User: How does a binder grip a patch of leucine, isoleucine and valine side chains bordered by charges and exposed backbone? That is the problem at this site on the bacterial UPF0235 protein COZ71_02650.

The target is: MKTLYLNIKLQPSASKNEIVGQEGQFIRVRVQSPPVDGKANKALINLLAKELGVKKAQVSIISGQTSRMKRVQVQVEDGA

The starting nanobody is: EVQLVESGGGLVQPGGSLRLSCAASGFTSSIYTMGWFRQAPGQEREFVALIYSIIDYIDYSDSAKGRFTISRDNAKNTVYLQMNSLKPEDTGVYFCAASTRIRLGRRAGNLDYWGQGTQVTVSS

Predicted structure:
Amino acid sequence: MKTLYLNIKLQPSASKNEIVGQEGQFIRVRVQSPPVDGKANKALINLLAKELGVKKAQVSIISGQTSRMKRVQVQVEDGA
Amino acid sequence: EVQLVESGGGLVQPGGSLRLSCAASGFTSSIYTMGWFRQAPGQEREFVALIYSIIDYIDYSDSAKGRFTISRDNAKNTVYLQMNSLKPEDTGVYFCAASTRIRLGRRAGNLDYWGQGTQVTVSS
């Protein structure tokens, strides 16, 4: 089991869910969900899990829950 | 047209070193994953090393750890494999592989683009 840490710059209420690219130390991500009631955070977790090929349970926002700038933890199984 | 072109293979004695290079060209999207697989005659392609540039992560097979070093020059879209302390069991064709996605995993099926391969032979 390995742990990765990603620095995310999140844009909610976008036209589509996508990983845009790298901007400095941040990965820019857009999600369609609005930034209310944790919807944008949930969409971020879902998108990262899909793109990385891991389960949603392996992806956690560990800081920045109410900020566009988030730190995300990803648990990676050995041999994945 | 997308191309991955490997170089640096050859014949070396056990304990020797080789440095492989792979230049990528023709991509219209960012290349987020590059790395190396190898194949001995009659075997499946075997994971050697992958570098995931956007998430700043490098993954090595158990056989490569401590002997091989992967690196990437992003300006040149070129990936390198420095192979030290080579053994006869390292013999095979080394393939460069790449993807425009960040999908994690050591399986060959996770990589969308492949070079033609360069032969590495480790023999006395």

Advisor: It has to cover the greasy surface while leaving nearby polar groups with partners or water. In the starting binder's CDR2, Ile54 lies against target Gly21, Gln22 and Ile27, Ile55 against Leu6, and Tyr57 against Lys2 and Leu4. In its CDR3, Ile102 meets target Ile19 and Leu52, and Leu104 meets Leu52 and Val76. Backbone hydrogen bonds join binder Leu104 to target Leu52, and binder Arg106 to target Ala80.

Numbering runs sequentially along each chain, without an antibody scheme. All structures and outcomes here are computed, and none of these binders has been made or measured.

User: With the starting design as the reference, what does Y32F do in the first round?

Advisor: Binder Tyr32, in CDR1, only grazes target Val20 and Gly21. Without its hydroxyl, the modelled interface deteriorates, and the change is dropped. Phe32 has no lasting contact, and the binder shifts. Its Ser30 gains target Gln22 and its Ile102 trades Leu52 for Ile27, while its Ile54 and Arg103 lose Gly21 and Gly53, respectively. A polar tip may suit this peripheral position better than a bare ring.

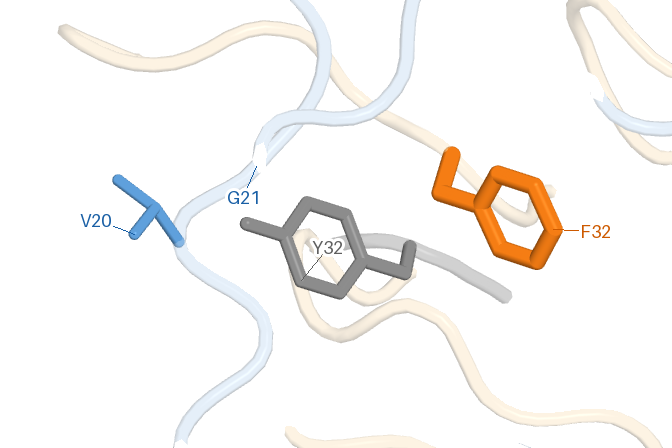
Close-up of Y32F, with the old side chain in gray, the new one in orange, and target Val20 and Gly21 in blue. These views use one predicted model apiece and draw its polar contacts as dashes; the description keeps to bonds found in a majority of the models.

User: What about D59E, in CDR2?

Advisor: Binder Asp59 has no stable target partner in this reference. The modelled interface deteriorates with the longer acid, so aspartate stays. Glu59 finds no partner either, and the contacts leave the result unexplained.

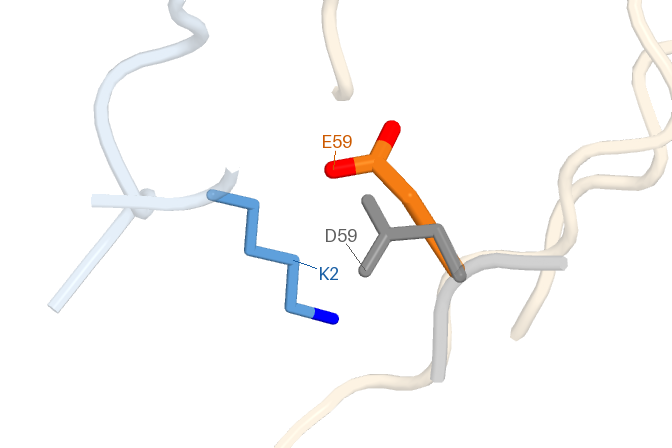
Close-up of D59E, with target Lys2.

User: And removing a CDR3 charge with D112A?

Advisor: Binder Asp112 makes no sustained contact with the target. The modelled interface improves, and this design becomes the reference. Ala112 is also out of contact, but binder Arg101 gains a salt bridge to target Glu51. Removing an acid from the loop may free that arginine or alter how the loop sits.

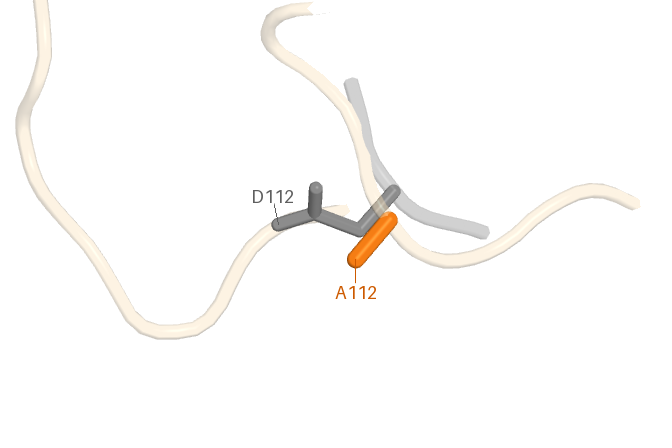
Close-up of D112A, with no target residue near enough to draw.

User: How does Y32K compare?

Advisor: Binder Tyr32 still just brushes target Val20 and Gly21. With lysine there, the modelled interface improves, and the change is carried forward. Lys32 holds no steady contact, but binder Ile55 now reaches target Ile27. Binder Arg101 loses its bridge to Glu51, so that pairing looks dispensable, and binder Arg106 eases off target Gly79. Taken with Y32F, this suggests that polarity matters more here than a ring.

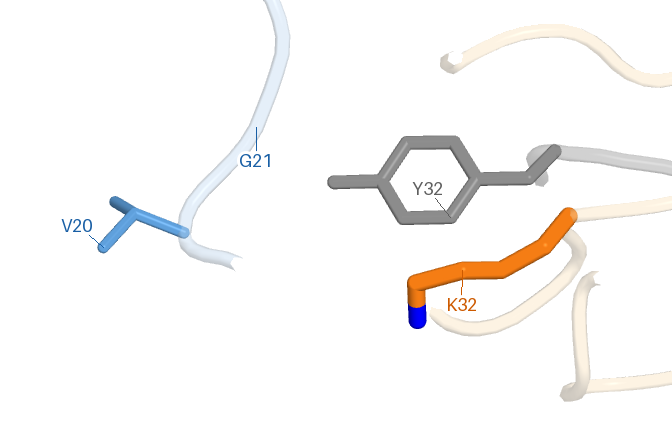
Close-up of Y32K, with target Val20 and Gly21.

User: What happens with R106K, which keeps the charge?

Advisor: Binder Arg106 now has only a light touch on target Gly79 and Ala80, at the end of the chain. The modelled interface deteriorates, and arginine is retained. Lys106 makes a backbone-to-backbone hydrogen bond with target Ala80, which does not account for the decline. Arginine's broader charged group may suit the surroundings better.

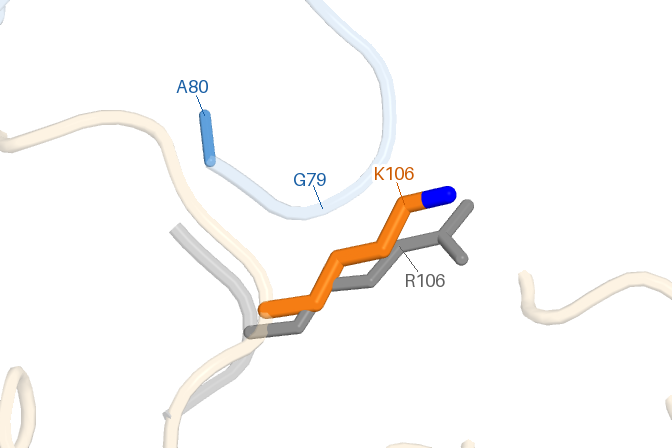
Close-up of R106K, with target Gly79 and Ala80.

User: What does D56G do in CDR2?

Advisor: Binder Asp56 hydrogen-bonds to target Gln22. Removing the side chain improves the modelled interface, and Gly56 joins the reference. It bonds to Gln22 through its backbone, while binder Ile54 gains a backbone-to-backbone hydrogen bond with Gln22 and settles against target Ile19. Glycine allows backbone angles that other residues find costly, which probably lets the loop fit the target strand more closely.

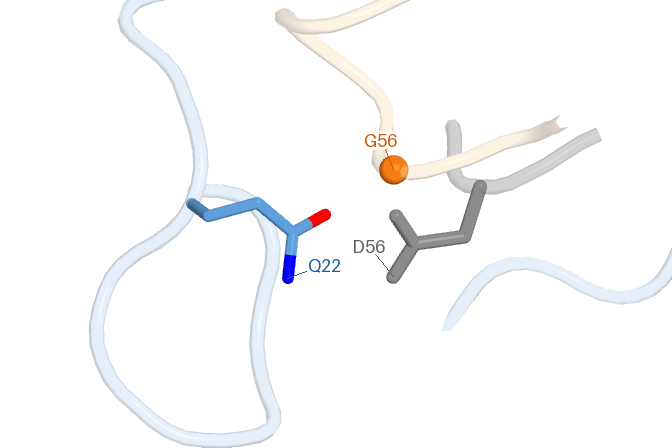
Close-up of D56G, with target Gln22.

User: And next door, I55T?

Advisor: Binder Ile55 rests against target Leu6 and Ile27. The modelled interface deteriorates sharply, so isoleucine stays. Thr55 keeps only Leu6. Binder Ile54 also loses its backbone bond to target Gln22, and binder Arg107 its contact with target Ala80. Threonine is branched like isoleucine but smaller and polar, so it likely covers less of the patch and brings a hydroxyl into greasy surroundings.

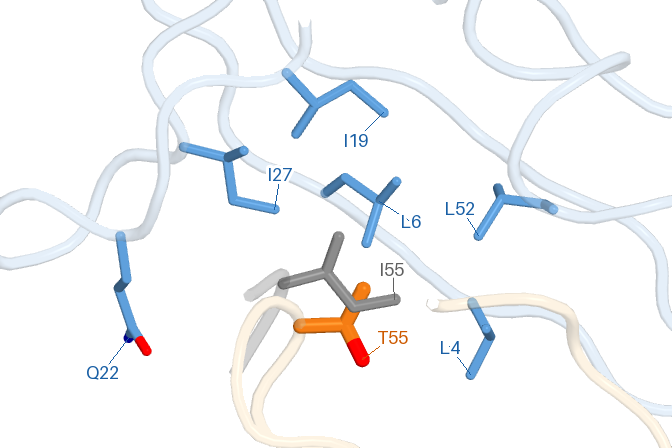
Close-up of I55T, with target Leu4, Leu6, Ile19, Gln22, Ile27 and Leu52.

User: How does the round with R101T go?

Advisor: Binder Arg101 has no persistent target contact in the current reference. The modelled interface improves, and the change is kept. Thr101 has no partner either, but its neighbor Ile102 gains contact with target Glu51. The benefit is probably indirect, with a short, branched residue helping to position CDR3.

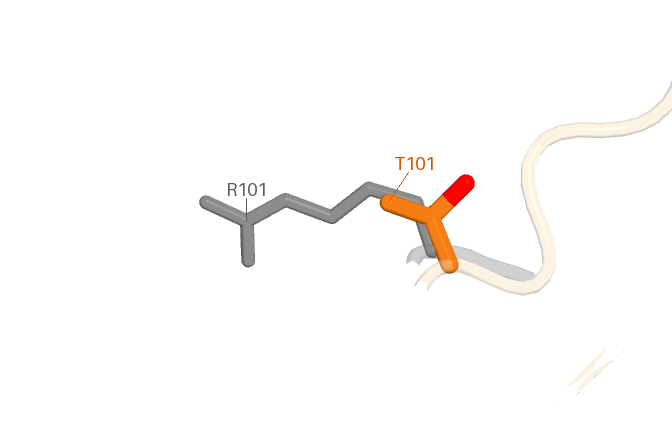
Close-up of R101T, with no target residue near enough to draw.

User: What about G109S?

Advisor: Binder Gly109, in CDR3, does not steadily engage the target. The modelled interface is essentially unchanged, and the reference keeps glycine. Ser109 adds no contact, so a small side chain seems tolerated here without contributing anything.

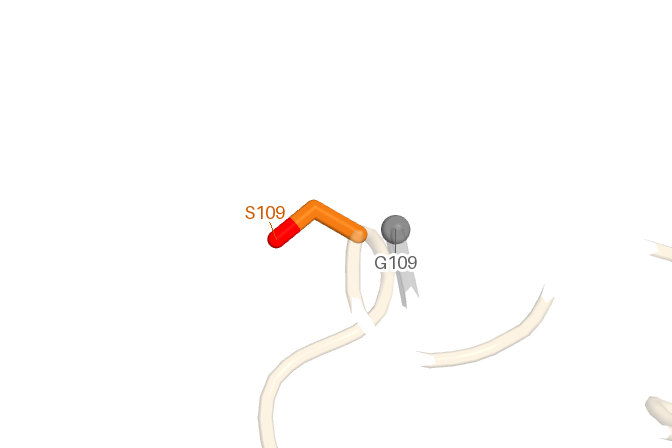
Close-up of G109S, with no target residue near enough to draw.

User: And G105A, at another glycine in that loop?

Advisor: Binder Gly105 skims target Ala80. Adding a methyl group makes the modelled interface deteriorate, and the change is discarded. Ala105 has no lasting contact, and over in CDR2, Gly56 loses its hydrogen bond to target Gln22. Alanine may restrict the turn in CDR3 enough to alter how both loops sit.

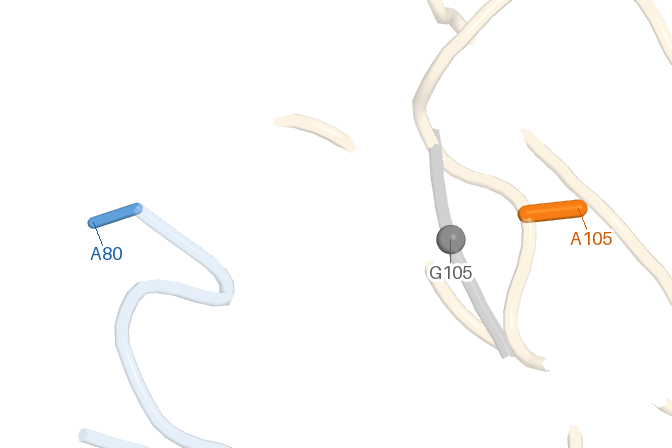
Close-up of G105A, with target Ala80.

User: What comes of I102Y?

Advisor: Binder Ile102 lies against Glu51 and Leu52 of the target helix. Here the modelled interface deteriorates, and the reference stands. Tyr102 contacts target Ile19 instead, and the hydrogen bonds from binder Gly56 to target Gln22 and from binder Tyr57 to target Lys2 disappear. The long ring probably cannot sit where isoleucine does, and accommodating it may disturb CDR2.

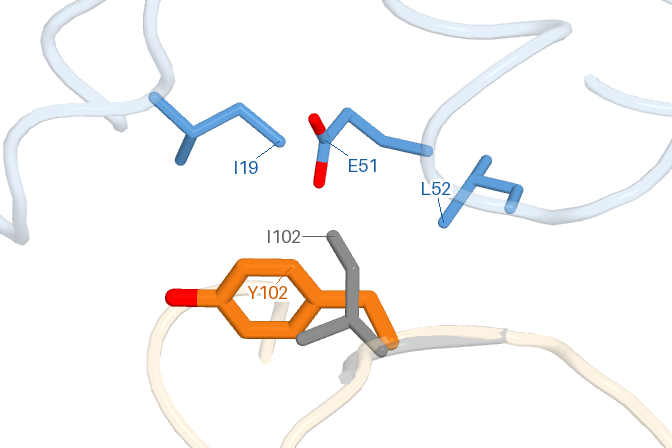
Close-up of I102Y, with target Ile19, Glu51 and Leu52.

User: How does I55F fare?

Advisor: Binder Ile55 still covers target Leu6 and Ile27. The modelled interface deteriorates by a large margin, and isoleucine remains. Phe55 touches target Leu4 and Leu52 as well as Leu6 and Ile27, but binder Gly56 and Tyr57 lose their hydrogen bonds to target Gln22 and Lys2. The ring may prop the loop away from its polar partners. Together with I55T, this suggests a site that selects for size and shape as well as greasiness.

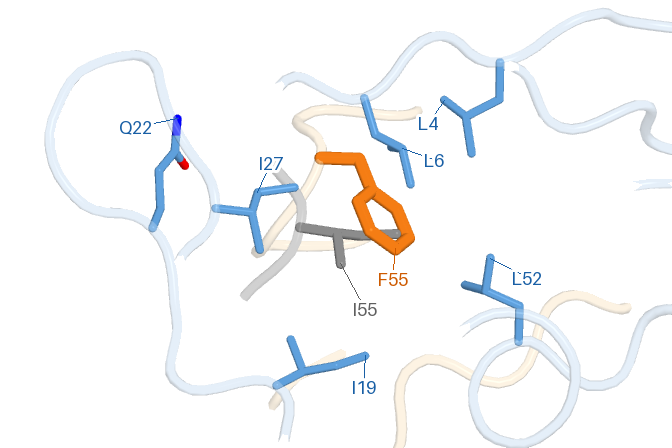
Close-up of I55F, with target Leu4, Leu6, Ile19, Gln22, Ile27 and Leu52.

User: What does R103Y do?

Advisor: The backbone of binder Arg103 hydrogen-bonds to that of target Glu51. With tyrosine, the modelled interface deteriorates severely, so arginine is kept. The binder can no longer be placed reliably, leaving no new contacts to interpret. A flexible, positive side chain may suit this helix end better than a rigid ring, but that is conjecture.

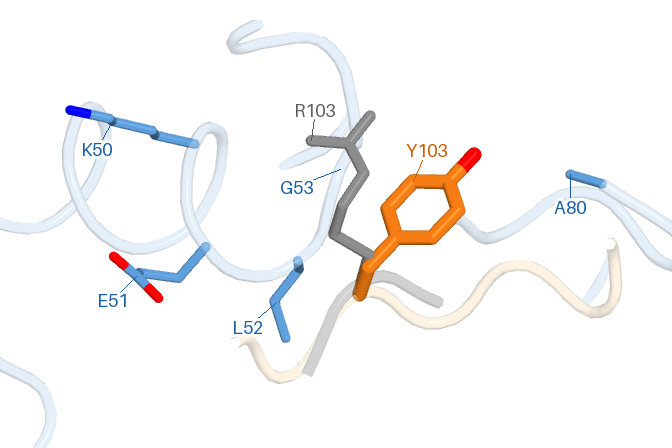
Close-up of R103Y, with target Lys50, Glu51, Leu52, Gly53 and Ala80.

User: And R107A?

Advisor: Binder Arg107 makes glancing contact with target Gly79 and Ala80. The modelled interface holds about level, and the change is not adopted. Ala107 has no steady contact, which suggests that the arginine's light touch contributes little.

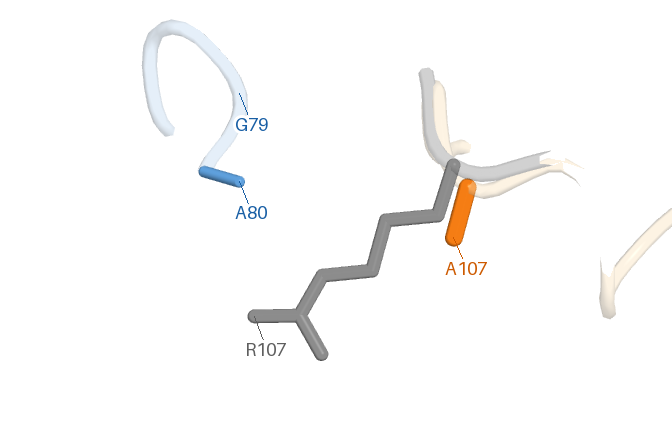
Close-up of R107A, with target Gly79 and Ala80.

User: What happens with D59Q?

Advisor: In the present reference, binder Asp59 forms a salt bridge with target Lys2. The modelled interface deteriorates, and aspartate stays. Gln59 only grazes Lys2, binder Tyr57 loses its hydrogen bond to that lysine, and binder Arg106 no longer holds its like charge close to it. Losing the polar pairings probably outweighs any relief from repulsion. Glutamate also fares worse in an earlier reference, so length may matter alongside charge.

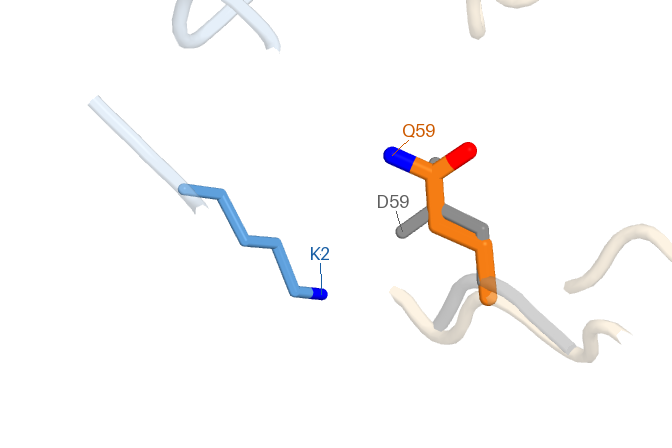
Close-up of D59Q, with target Lys2.

User: What about R107K?

Advisor: Binder Arg107 again just brushes target Gly79 and Ala80. Lysine leaves the modelled interface much the same, and the reference keeps arginine. Lys107 finds no stable partner. As with alanine, the side chain here appears to matter little.

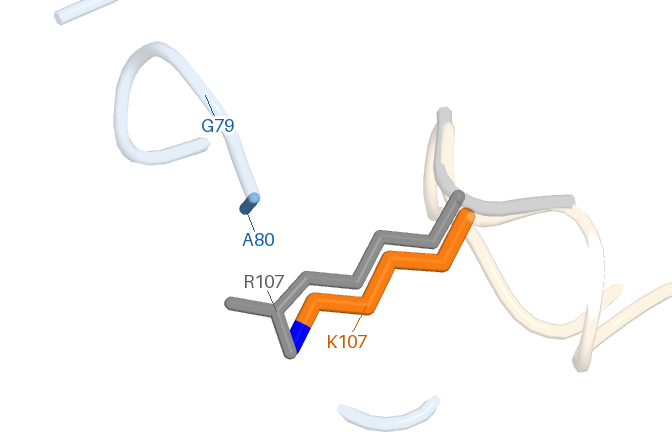
Close-up of R107K, with target Gly79 and Ala80.

User: Which design is best overall?

Advisor: It is the one carrying Y32K, D56G, R101T and D112A. Its modelled interface improves greatly on the starting one and is predicted with confidence. Among the changed residues, only Gly56 steadily contacts the target, so much of the gain seems to come from better placement of residues already present.

Its sequence is: EVQLVESGGGLVQPGGSLRLSCAASGFTSSIKTMGWFRQAPGQEREFVALIYSIIGYIDYSDSAKGRFTISRDNAKNTVYLQMNSLKPEDTGVYFCAASTTIRLGRRAGNLAYWGQGTQVTVSS

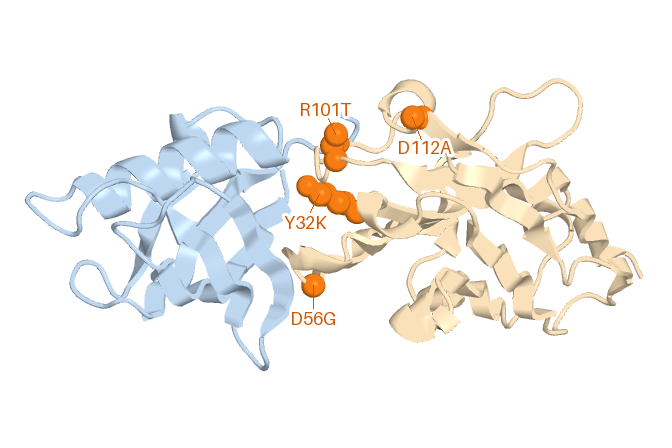
The whole final complex, with the target in pale blue, the binder in pale orange, and side chains that differ from the start as orange spheres.

User: What does this target want from a binder?

Advisor: The predictions favor aliphatic side chains over the greasy patch: binder Ile54 on target Ile19, Ile55 on Leu6 and Ile27, Ile102 on Glu51 and Leu52, and Leu104 on Leu52 and Val76. Around them, the binder's backbone supplies hydrogen bonds, from Ile54 and Gly56 to target Gln22, Arg103 to Glu51, Leu104 to Leu52, and Arg106 to Ala80. Target Lys2 is met by the binder's short acid Asp59 and by its Tyr57, which also covers target Leu4. Binder Ile54, Tyr57 and Leu104 are never varied, so their roles rest on modelled contacts alone.

In the binder's supporting positions, the predictions favor glycine at 56 and 105, arginine at 103 and 106, lysine at 32, threonine at 101 and alanine at 112, while 107 and 109 tolerate the changes tried. They weigh against phenylalanine at 32, a longer or neutral replacement at 59 and tyrosine at 102, and most heavily against tyrosine at 103 and either a small polar residue or a bulky ring at 55.